# Minibinder design against a Paenibacillus peptidase S24/S26A/S26B/S26C domain-containing protein

Target sequence: MHPNKVIPVAATGYTRKFFTLDLESTDLADREHLLLSGYSDALFALRAGDDGLDSLGVKRGDYLLFSTTAPLKSAGQISLVRQEDEFIIRETYWSGDMTELRVPGDVYPALHVPTENIRITAVLSDVIKDNELAPIVRFD

Starting binder: SIYLRVKPPGVSNEDVLSFSKILKEKKKQYSTKKETMKAIAKLPLSDGQKIIYNALKIILKEEEGINV

A model of the two together, with the target as the first chain:
Amino acid sequence: MHPNKVIPVAATGYTRKFFTLDLESTDLADREHLLLSGYSDALFALRAGDDGLDSLGVKRGDYLLFSTTAPLKSAGQISLVRQEDEFIIRETYWSGDMTELRVPGDVYPALHVPTENIRITAVLSDVIKDNELAPIVRFD
Amino acid sequence: SIYLRVKPPGVSNEDVLSFSKILKEKKKQYSTKKETMKAIAKLPLSDGQKIIYNALKIILKEEEGINV
Repeated sequence: MHPNKVIPVAATGYTRKFFTLDLESTDLADREHLLLSGYSDALFALRAGDDGLDSLGVKRGDYLLFSTTAPLKSAGQISLVRQEDEFIIRETYWSGDMTELRVPGDVYPALHVPTENIRITAVLSDVIKDNELAPIVRFD
Repeated sequence: SIYLRVKPPGVSNEDVLSFSKILKEKKKQYSTKKETMKAIAKLPLSDGQKIIYNALKIILKEEEGINV
């Protein structure tokens, strides 16, 4: 039985544009948090900010649980990818010196970037549907 | 502000709604989050409400440096 965990919602994340993310922000008092059970990995959440994960049943506004400790795979993982100081959520495919960053499905153009220019910072571990969560508890 | 979303099991929607009501009422009576939490700790909370309470304690300690 896994204990309850408090998981921060660090930002809204996107598959179709780069976004900024500061996991070490000192202004944490306005963040959402998720109270979950059954999770053993180091986790944080992003809200899905676009429809790029629709093919996986993920709607805008759902919560994406990212793991910083899950093993990396060479293909097919939905990953939080860092390039310089920005981030993007993509399905990743390594091909030698180049990595292909896809939006799942076959509609949106992929990015092809030198593997040395990116870092996989976390891997999608689970999705929490917005409509499966209790109403917000606010402590102003 | 602190915002918490809760996923069952162990905490019902009734636990969440009733705890939110208690929190709003006690917040009006006290000037700090710390004193508000102390007042809530004295109430006969359900098991589900205790889970919510303890989550807020964790958030206050880790995010704002407040020990309740």

None of these binders was made or assayed, so all structures and binding effects are computed predictions.

## 1. Ala55Phe and Ile59Asn

Mutating the starting binder with Ala55Phe and Ile59Asn produced a large predicted loss. In binder helix 3, Ala55 had rested against target Leu35, and Ile59 against target Val6 and His33. The variant could not be placed reliably, so crowding by the ring and loss of nonpolar packing were only possible causes.

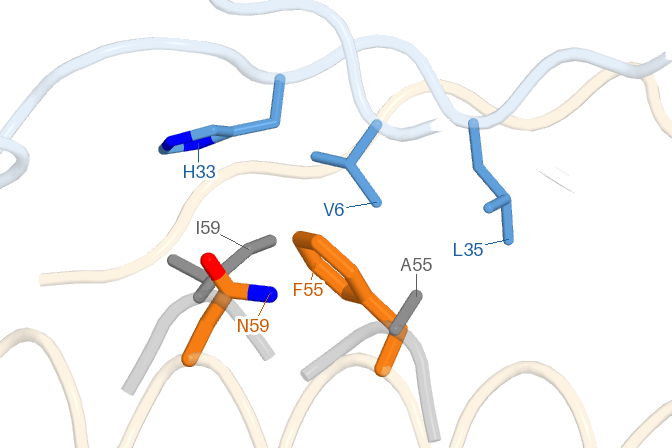
Ala55Phe and Ile59Asn, with old side chains gray, new ones orange, and target Val6, His33 and Leu35 blue. Here and below, any dashes link polar atoms that lie close in one sampled model; only those that persist from model to model count as bonds in the text.

## 2. Ile2Met and Leu4Thr

With Ile2Met and Leu4Thr, the design ranked far lower. These binder strand residues had made backbone hydrogen bonds to target Phe139 and Val137, respectively. Leu4 had also covered target His33 and Leu35, which a smaller, polar threonine may have done poorly, but no dependable complex emerged.

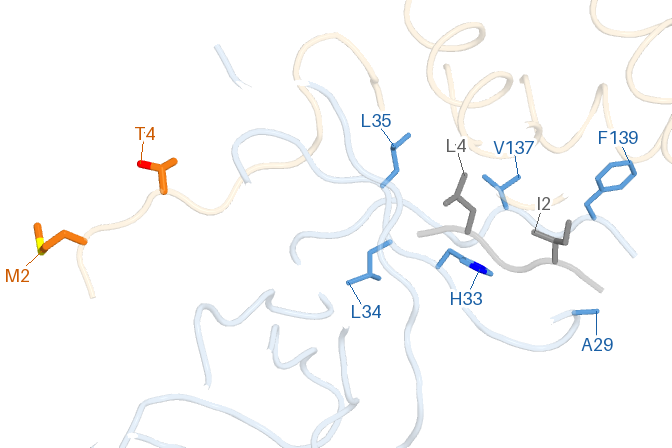
Leu4Thr and Ile2Met overlaid on the earlier pose, near target His33, Leu35, Val137 and Phe139.

## 3. Ile2Phe and Tyr3Ile

The modelled interaction got weaker with Ile2Phe and Tyr3Ile. Binder Phe2 added packing against target Phe139, while binder Ile3 kept tyrosine's contacts with target Asp30, Glu32, Ile136 and Arg138. Although binder Ser1 lost a hydrogen bond to target Asp140, the contacts offered no clear explanation.

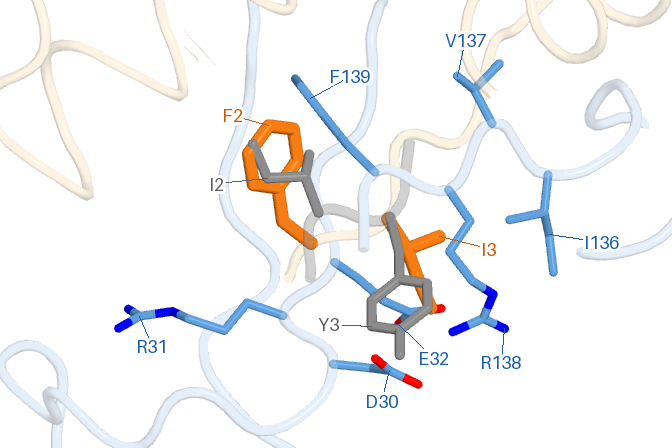
Tyr3Ile and Ile2Phe beside target Asp30, Glu32, Arg138 and Phe139.

## 4. Ser1Arg and Tyr3Ile

Ser1Arg with Tyr3Ile made binding less likely, by the model. The binder's new terminal arginine formed salt bridges with target Asp30 and Asp140 but approached target Arg138. Binder position 3 stopped touching target Ile136 and Arg138. Repulsion and thinner packing may have outweighed the bridges.

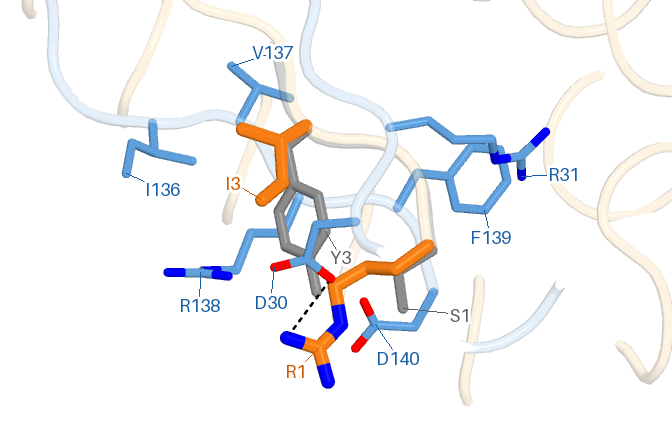
Tyr3Ile and Ser1Arg near target Asp30, Arg138 and Asp140.

## 5. Pro9Ala and Ser20Asn

Pro9Ala and Ser20Asn gave a predicted loss. Both sites had only grazed the target. Now the binder's loop backbone at Ala9 hydrogen-bonded to target Ser37, and its Asn20, in helix 1, to the backbone of target Ile136. These added bonds left the decline unexplained.

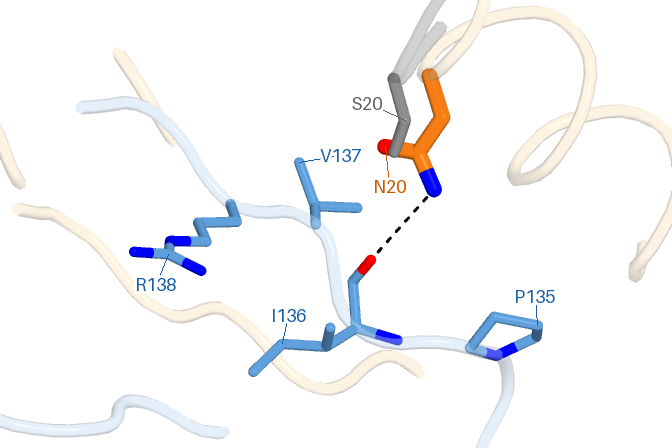
Ser20Asn alongside target Ile136 and Val137.

## 6. Tyr3Ile and Leu60Tyr

Pairing Tyr3Ile with Leu60Tyr made the modelled interaction much weaker. Binder position 3 lost its packing against target Asp30, and position 60, previously brushing target Phe139, held no lasting contact. Every Tyr3Ile pairing had ranked lower, suggesting that tyrosine's broad ring mattered, though no round isolated it.

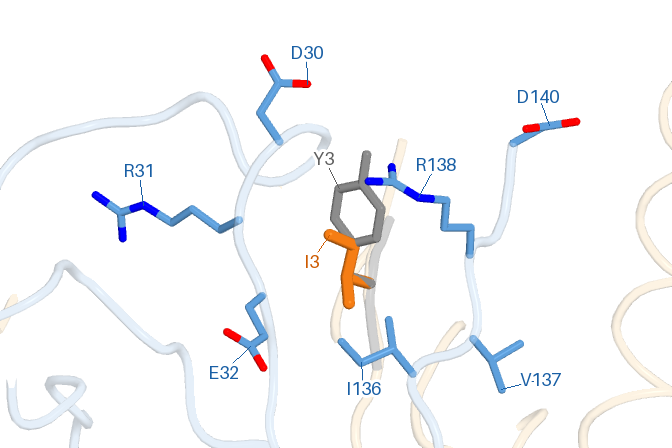
Tyr3Ile among target Asp30, Glu32, Ile136 and Arg138.

## 7. Lys27Arg and Asp47Ser

Lys27Arg and Asp47Ser brought a predicted gain, and both were carried forward in the current lead. In binder helix 1, Arg27 kept lysine's contact with target Phe139 and also reached target Asp140, a plausible partner for its broad, positive tip. Binder position 47 had no persistent contact before or after, but its contribution could not be separated out.

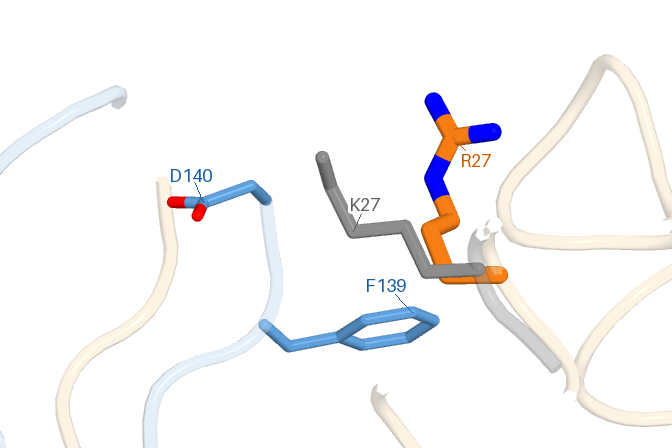
Lys27Arg next to target Phe139 and Asp140.

## 8. Tyr3Asp and Val16Tyr

The variant carrying Tyr3Asp and Val16Tyr ranked far below the current lead. Binder Asp3 gained a salt bridge to target Arg138 but lost packing against target Asp30 and Glu32, which may have repelled it. Binder Tyr16 spread from target Ala134 through Val137, while its neighbour Leu17 lost contact with target Pro135.

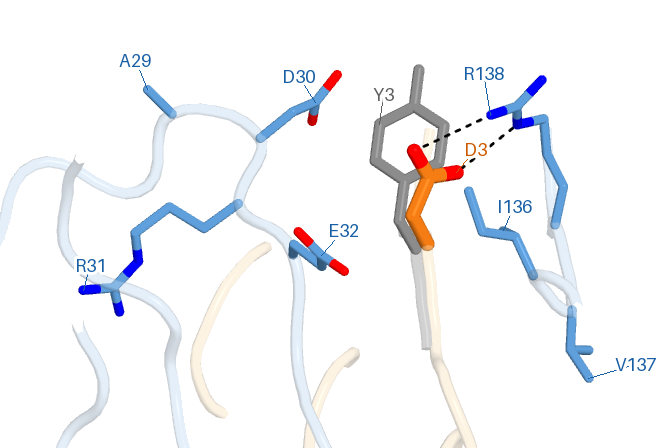
Tyr3Asp with target Asp30, Glu32 and Arg138.

## 9. Arg5Phe and Glu63Leu

A large predicted loss followed Arg5Phe and Glu63Leu. Binder Arg5 had formed salt bridges with target Glu32 and Asp130 and a hydrogen bond with target Tyr63. Binder Glu63 had made polar contacts with target Arg31 and His33. Nonpolar side chains cannot supply these, perhaps explaining why no reliable arrangement was found.

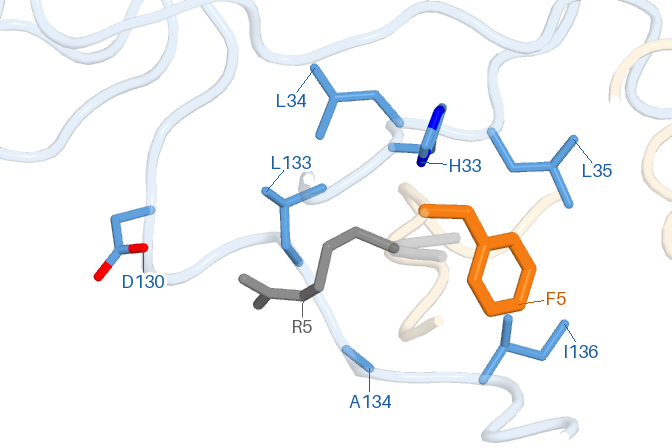
Arg5Phe near target Leu34, Asp130 and Ile136.

## 10. Leu23Arg and Leu60Met

By the model, Leu23Arg and Leu60Met left the design much less likely to bind. Binder Arg23 still met target Phe139 and added a hydrogen bond to the backbone of target Asp140, but binder Ile2 no longer packed against that phenylalanine and Met60 had no stable contact. Placing charge in this nonpolar cluster may have been costly.

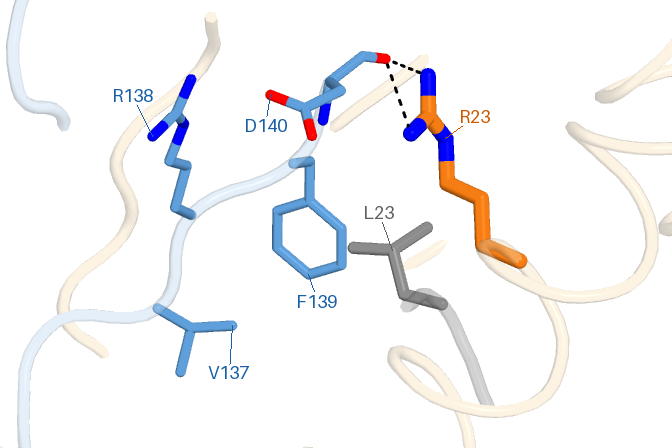
Leu23Arg beside target Phe139 and Asp140.

## 11. Val16Ile and Glu63Ser

Val16Ile together with Glu63Ser weakened the modelled interaction. Binder Ser63 touched target Ala29 but was probably too short to keep glutamate's contacts with target Leu28, Arg31 and His33. Binder Ile16 only skimmed target Ala134, where valine had packed.

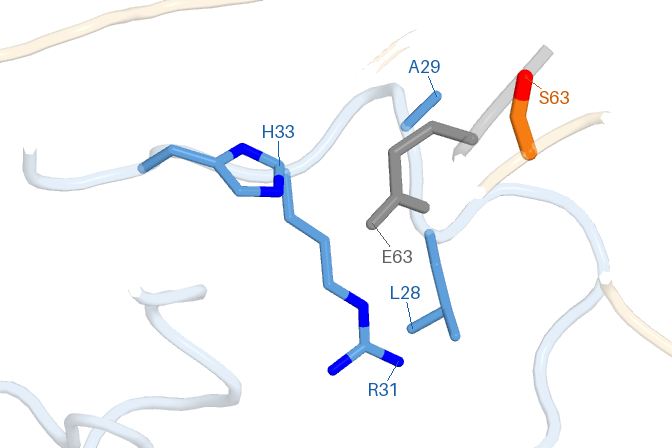
Glu63Ser with target Leu28, Ala29, Arg31 and His33.

## 12. Ile2Trp and Met37Trp

Introducing Ile2Trp and Met37Trp sent the design far down the ranking. Binder Trp37 still lay against target Phe139, whereas binder Trp2 kept only its backbone bond there and binder Arg27 lost that contact. The bulky rings may have overcrowded the site.

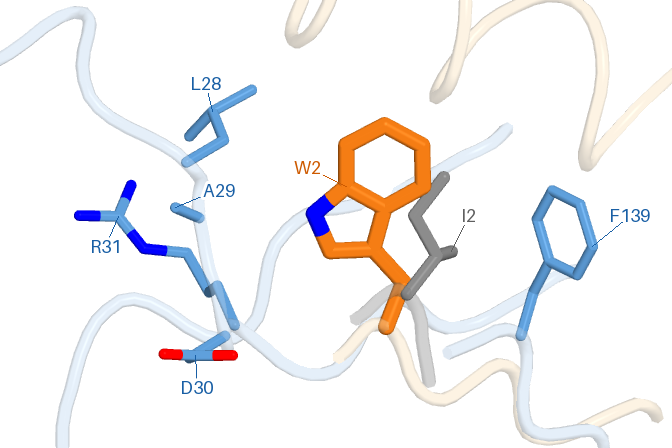
Ile2Trp near target Leu28, Arg31 and Phe139.

## 13. Ile2Arg and Leu23Asn

Ile2Arg and Leu23Asn caused a large predicted loss. Both original side chains had flanked target Phe139, so polar replacements plausibly spoiled its hydrophobic surroundings. No trustworthy structure was available to check this.

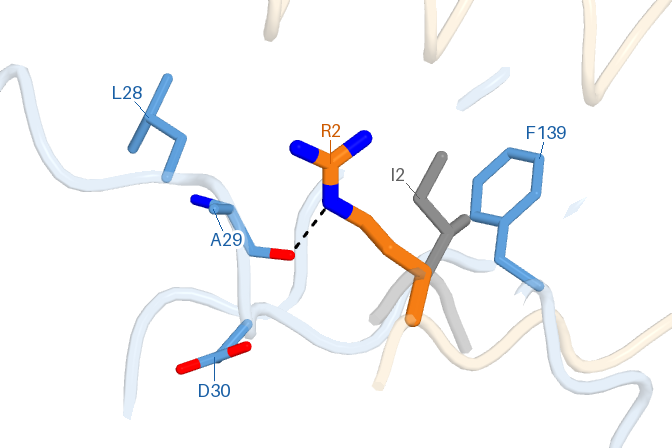
Ile2Arg alongside target Asp30 and Phe139.

## 14. Val6Phe and Arg27Ser

The modelled interaction became much weaker after Val6Phe and Arg27Ser. Binder Phe6 retained valine's contacts with target Leu35 and Ala134, but binder Leu4 came away from that leucine. The binder's short Ser27 lost target Asp140 and scarcely reached Phe139. Either mutation could have been responsible.

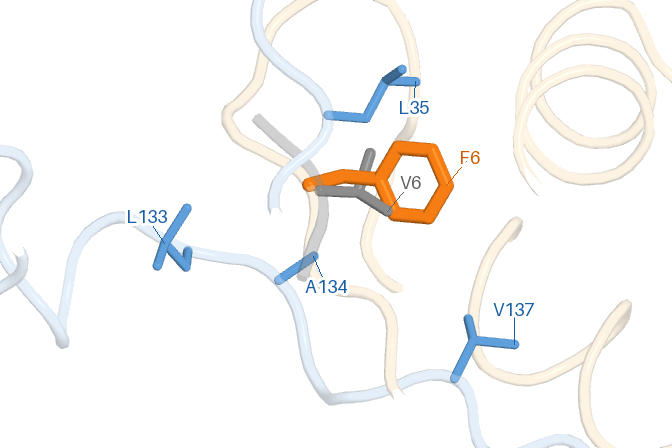
Val6Phe beside target Leu35 and Ala134.

## 15. Val6Leu and Ile52Tyr

Val6Leu with Ile52Tyr ranked lower than the current lead. Binder Tyr52 settled against target Leu35 and Val137, while binder position 6 moved from target Leu35 to Leu34 and Ile128 and lost its backbone bond to target Ala134. Binder Arg5 also lost hydrogen bonds, suggesting that added bulk displaced the strand.

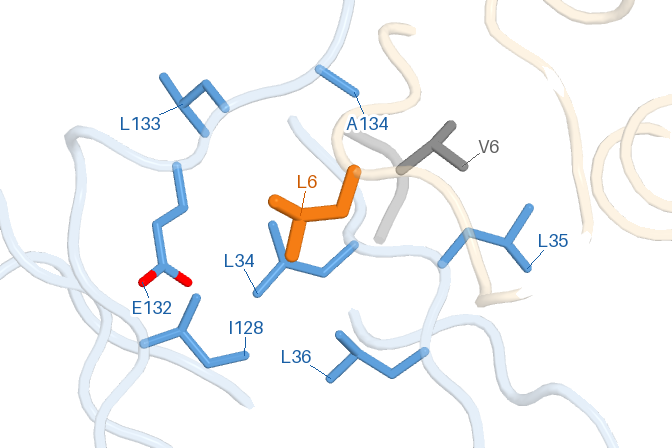
Val6Leu among target Leu34, Leu35, Ile128 and Ala134.

## 16. Tyr3Glu and Leu4Glu

The model rated binding less likely with Tyr3Glu and Leu4Glu. The binder docked differently, and both positions lost their packing and their backbone bonds to target His33 and Val137. Negative charges probably suited neither the target's acidic Asp30 and Glu32 nor its nonpolar Leu35.

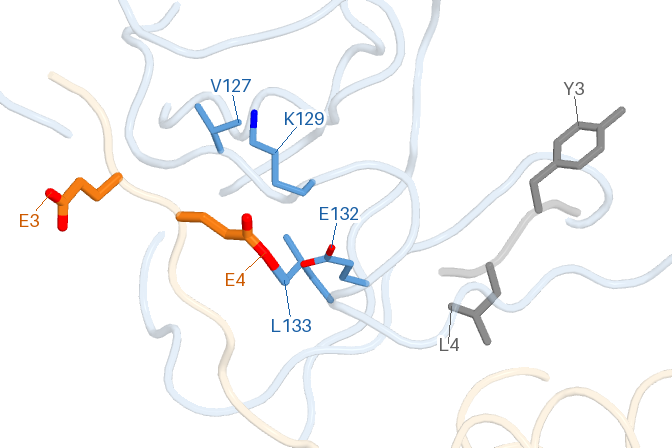
Tyr3Glu and Leu4Glu, with the old binder overlaid on the new pose, near target Val127, Lys129, Glu132 and Leu133.

## 17. Pro8Gly and Ile58Glu

The modelled interaction got stronger with Pro8Gly and Ile58Glu, and both joined the current lead. Binder Gly8 gave up proline's contact with target Leu35, binder Glu58 stayed against target Val6, and binder Tyr3 gained hydrogen bonds with target Asp30, Arg31 and His33. A more flexible loop may have let the strand settle, though neither mutation was tried alone.

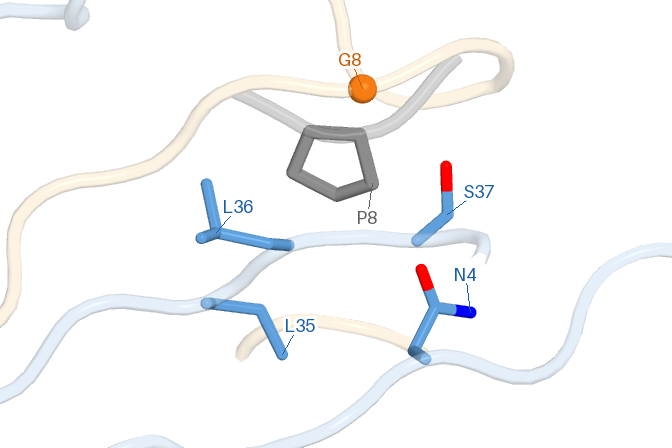
Pro8Gly near target Leu35 and Ser37.

## 18. Tyr3Asn and Arg5His

Tyr3Asn and Arg5His resulted in a predicted loss. Binder Asn3 hydrogen-bonded to target Arg138 but no longer reached target Asp30. Binder His5 kept the bond to target Tyr63 yet lost the salt bridge to target Asp130, consistent with a shorter, mostly neutral side chain.

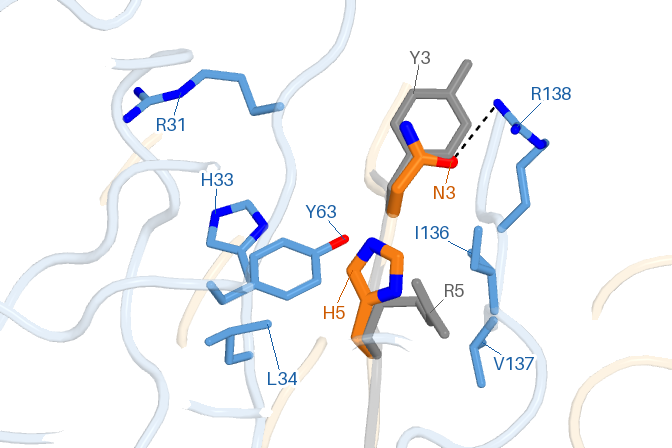
Arg5His and Tyr3Asn with target His33, Tyr63, Ile136 and Arg138.

## What the predictions favored

The best design combined Pro8Gly, Lys27Arg, Asp47Ser and Ile58Glu. It ranked far higher than the start, and its interface was predicted with confidence.

Final binder: SIYLRVKGPGVSNEDVLSFSKILKEKRKQYSTKKETMKAIAKLPLSSGQKIIYNALKEILKEEEGINV

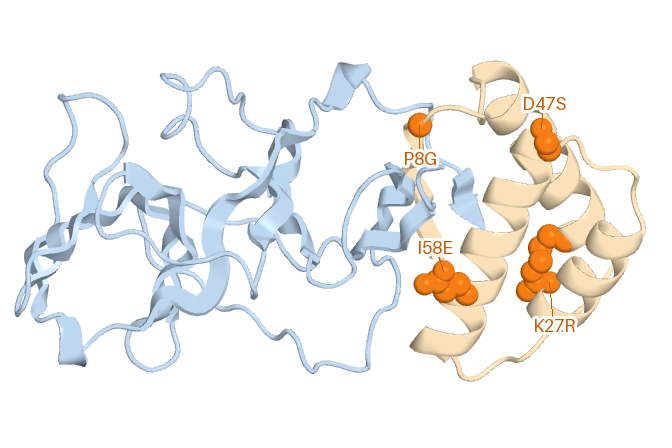
The final complex, with the target pale blue, the binder pale orange and the mutated side chains as orange spheres.

The predictions favored a binder strand, residues 2 to 7, hydrogen-bonded between the target backbone at Arg31 to Leu35 and at Ala134 to Phe139. Along it, they preferred a broad aromatic Tyr3, a long, positive Arg5 reaching target Asp130, and aliphatic Ile2, Leu4 and Val6.

Around target Phe139, the preferred binder placed nonpolar Ile2, Leu23 and Met37, with its Arg27 extending to target Asp140. Its helix 3 kept small Ala55 against target Leu35, and hydrophobic Ile59 and hydrogen-bonding Glu63 at target His33.

Designs ranked lower with extra bulk at binder positions 2, 6 or 55, polar replacements at 2, 4, 23 or 59, or any tested substitute at 3, 5 or 63. Because mutations always came in pairs, these preferences for individual positions remained inferences.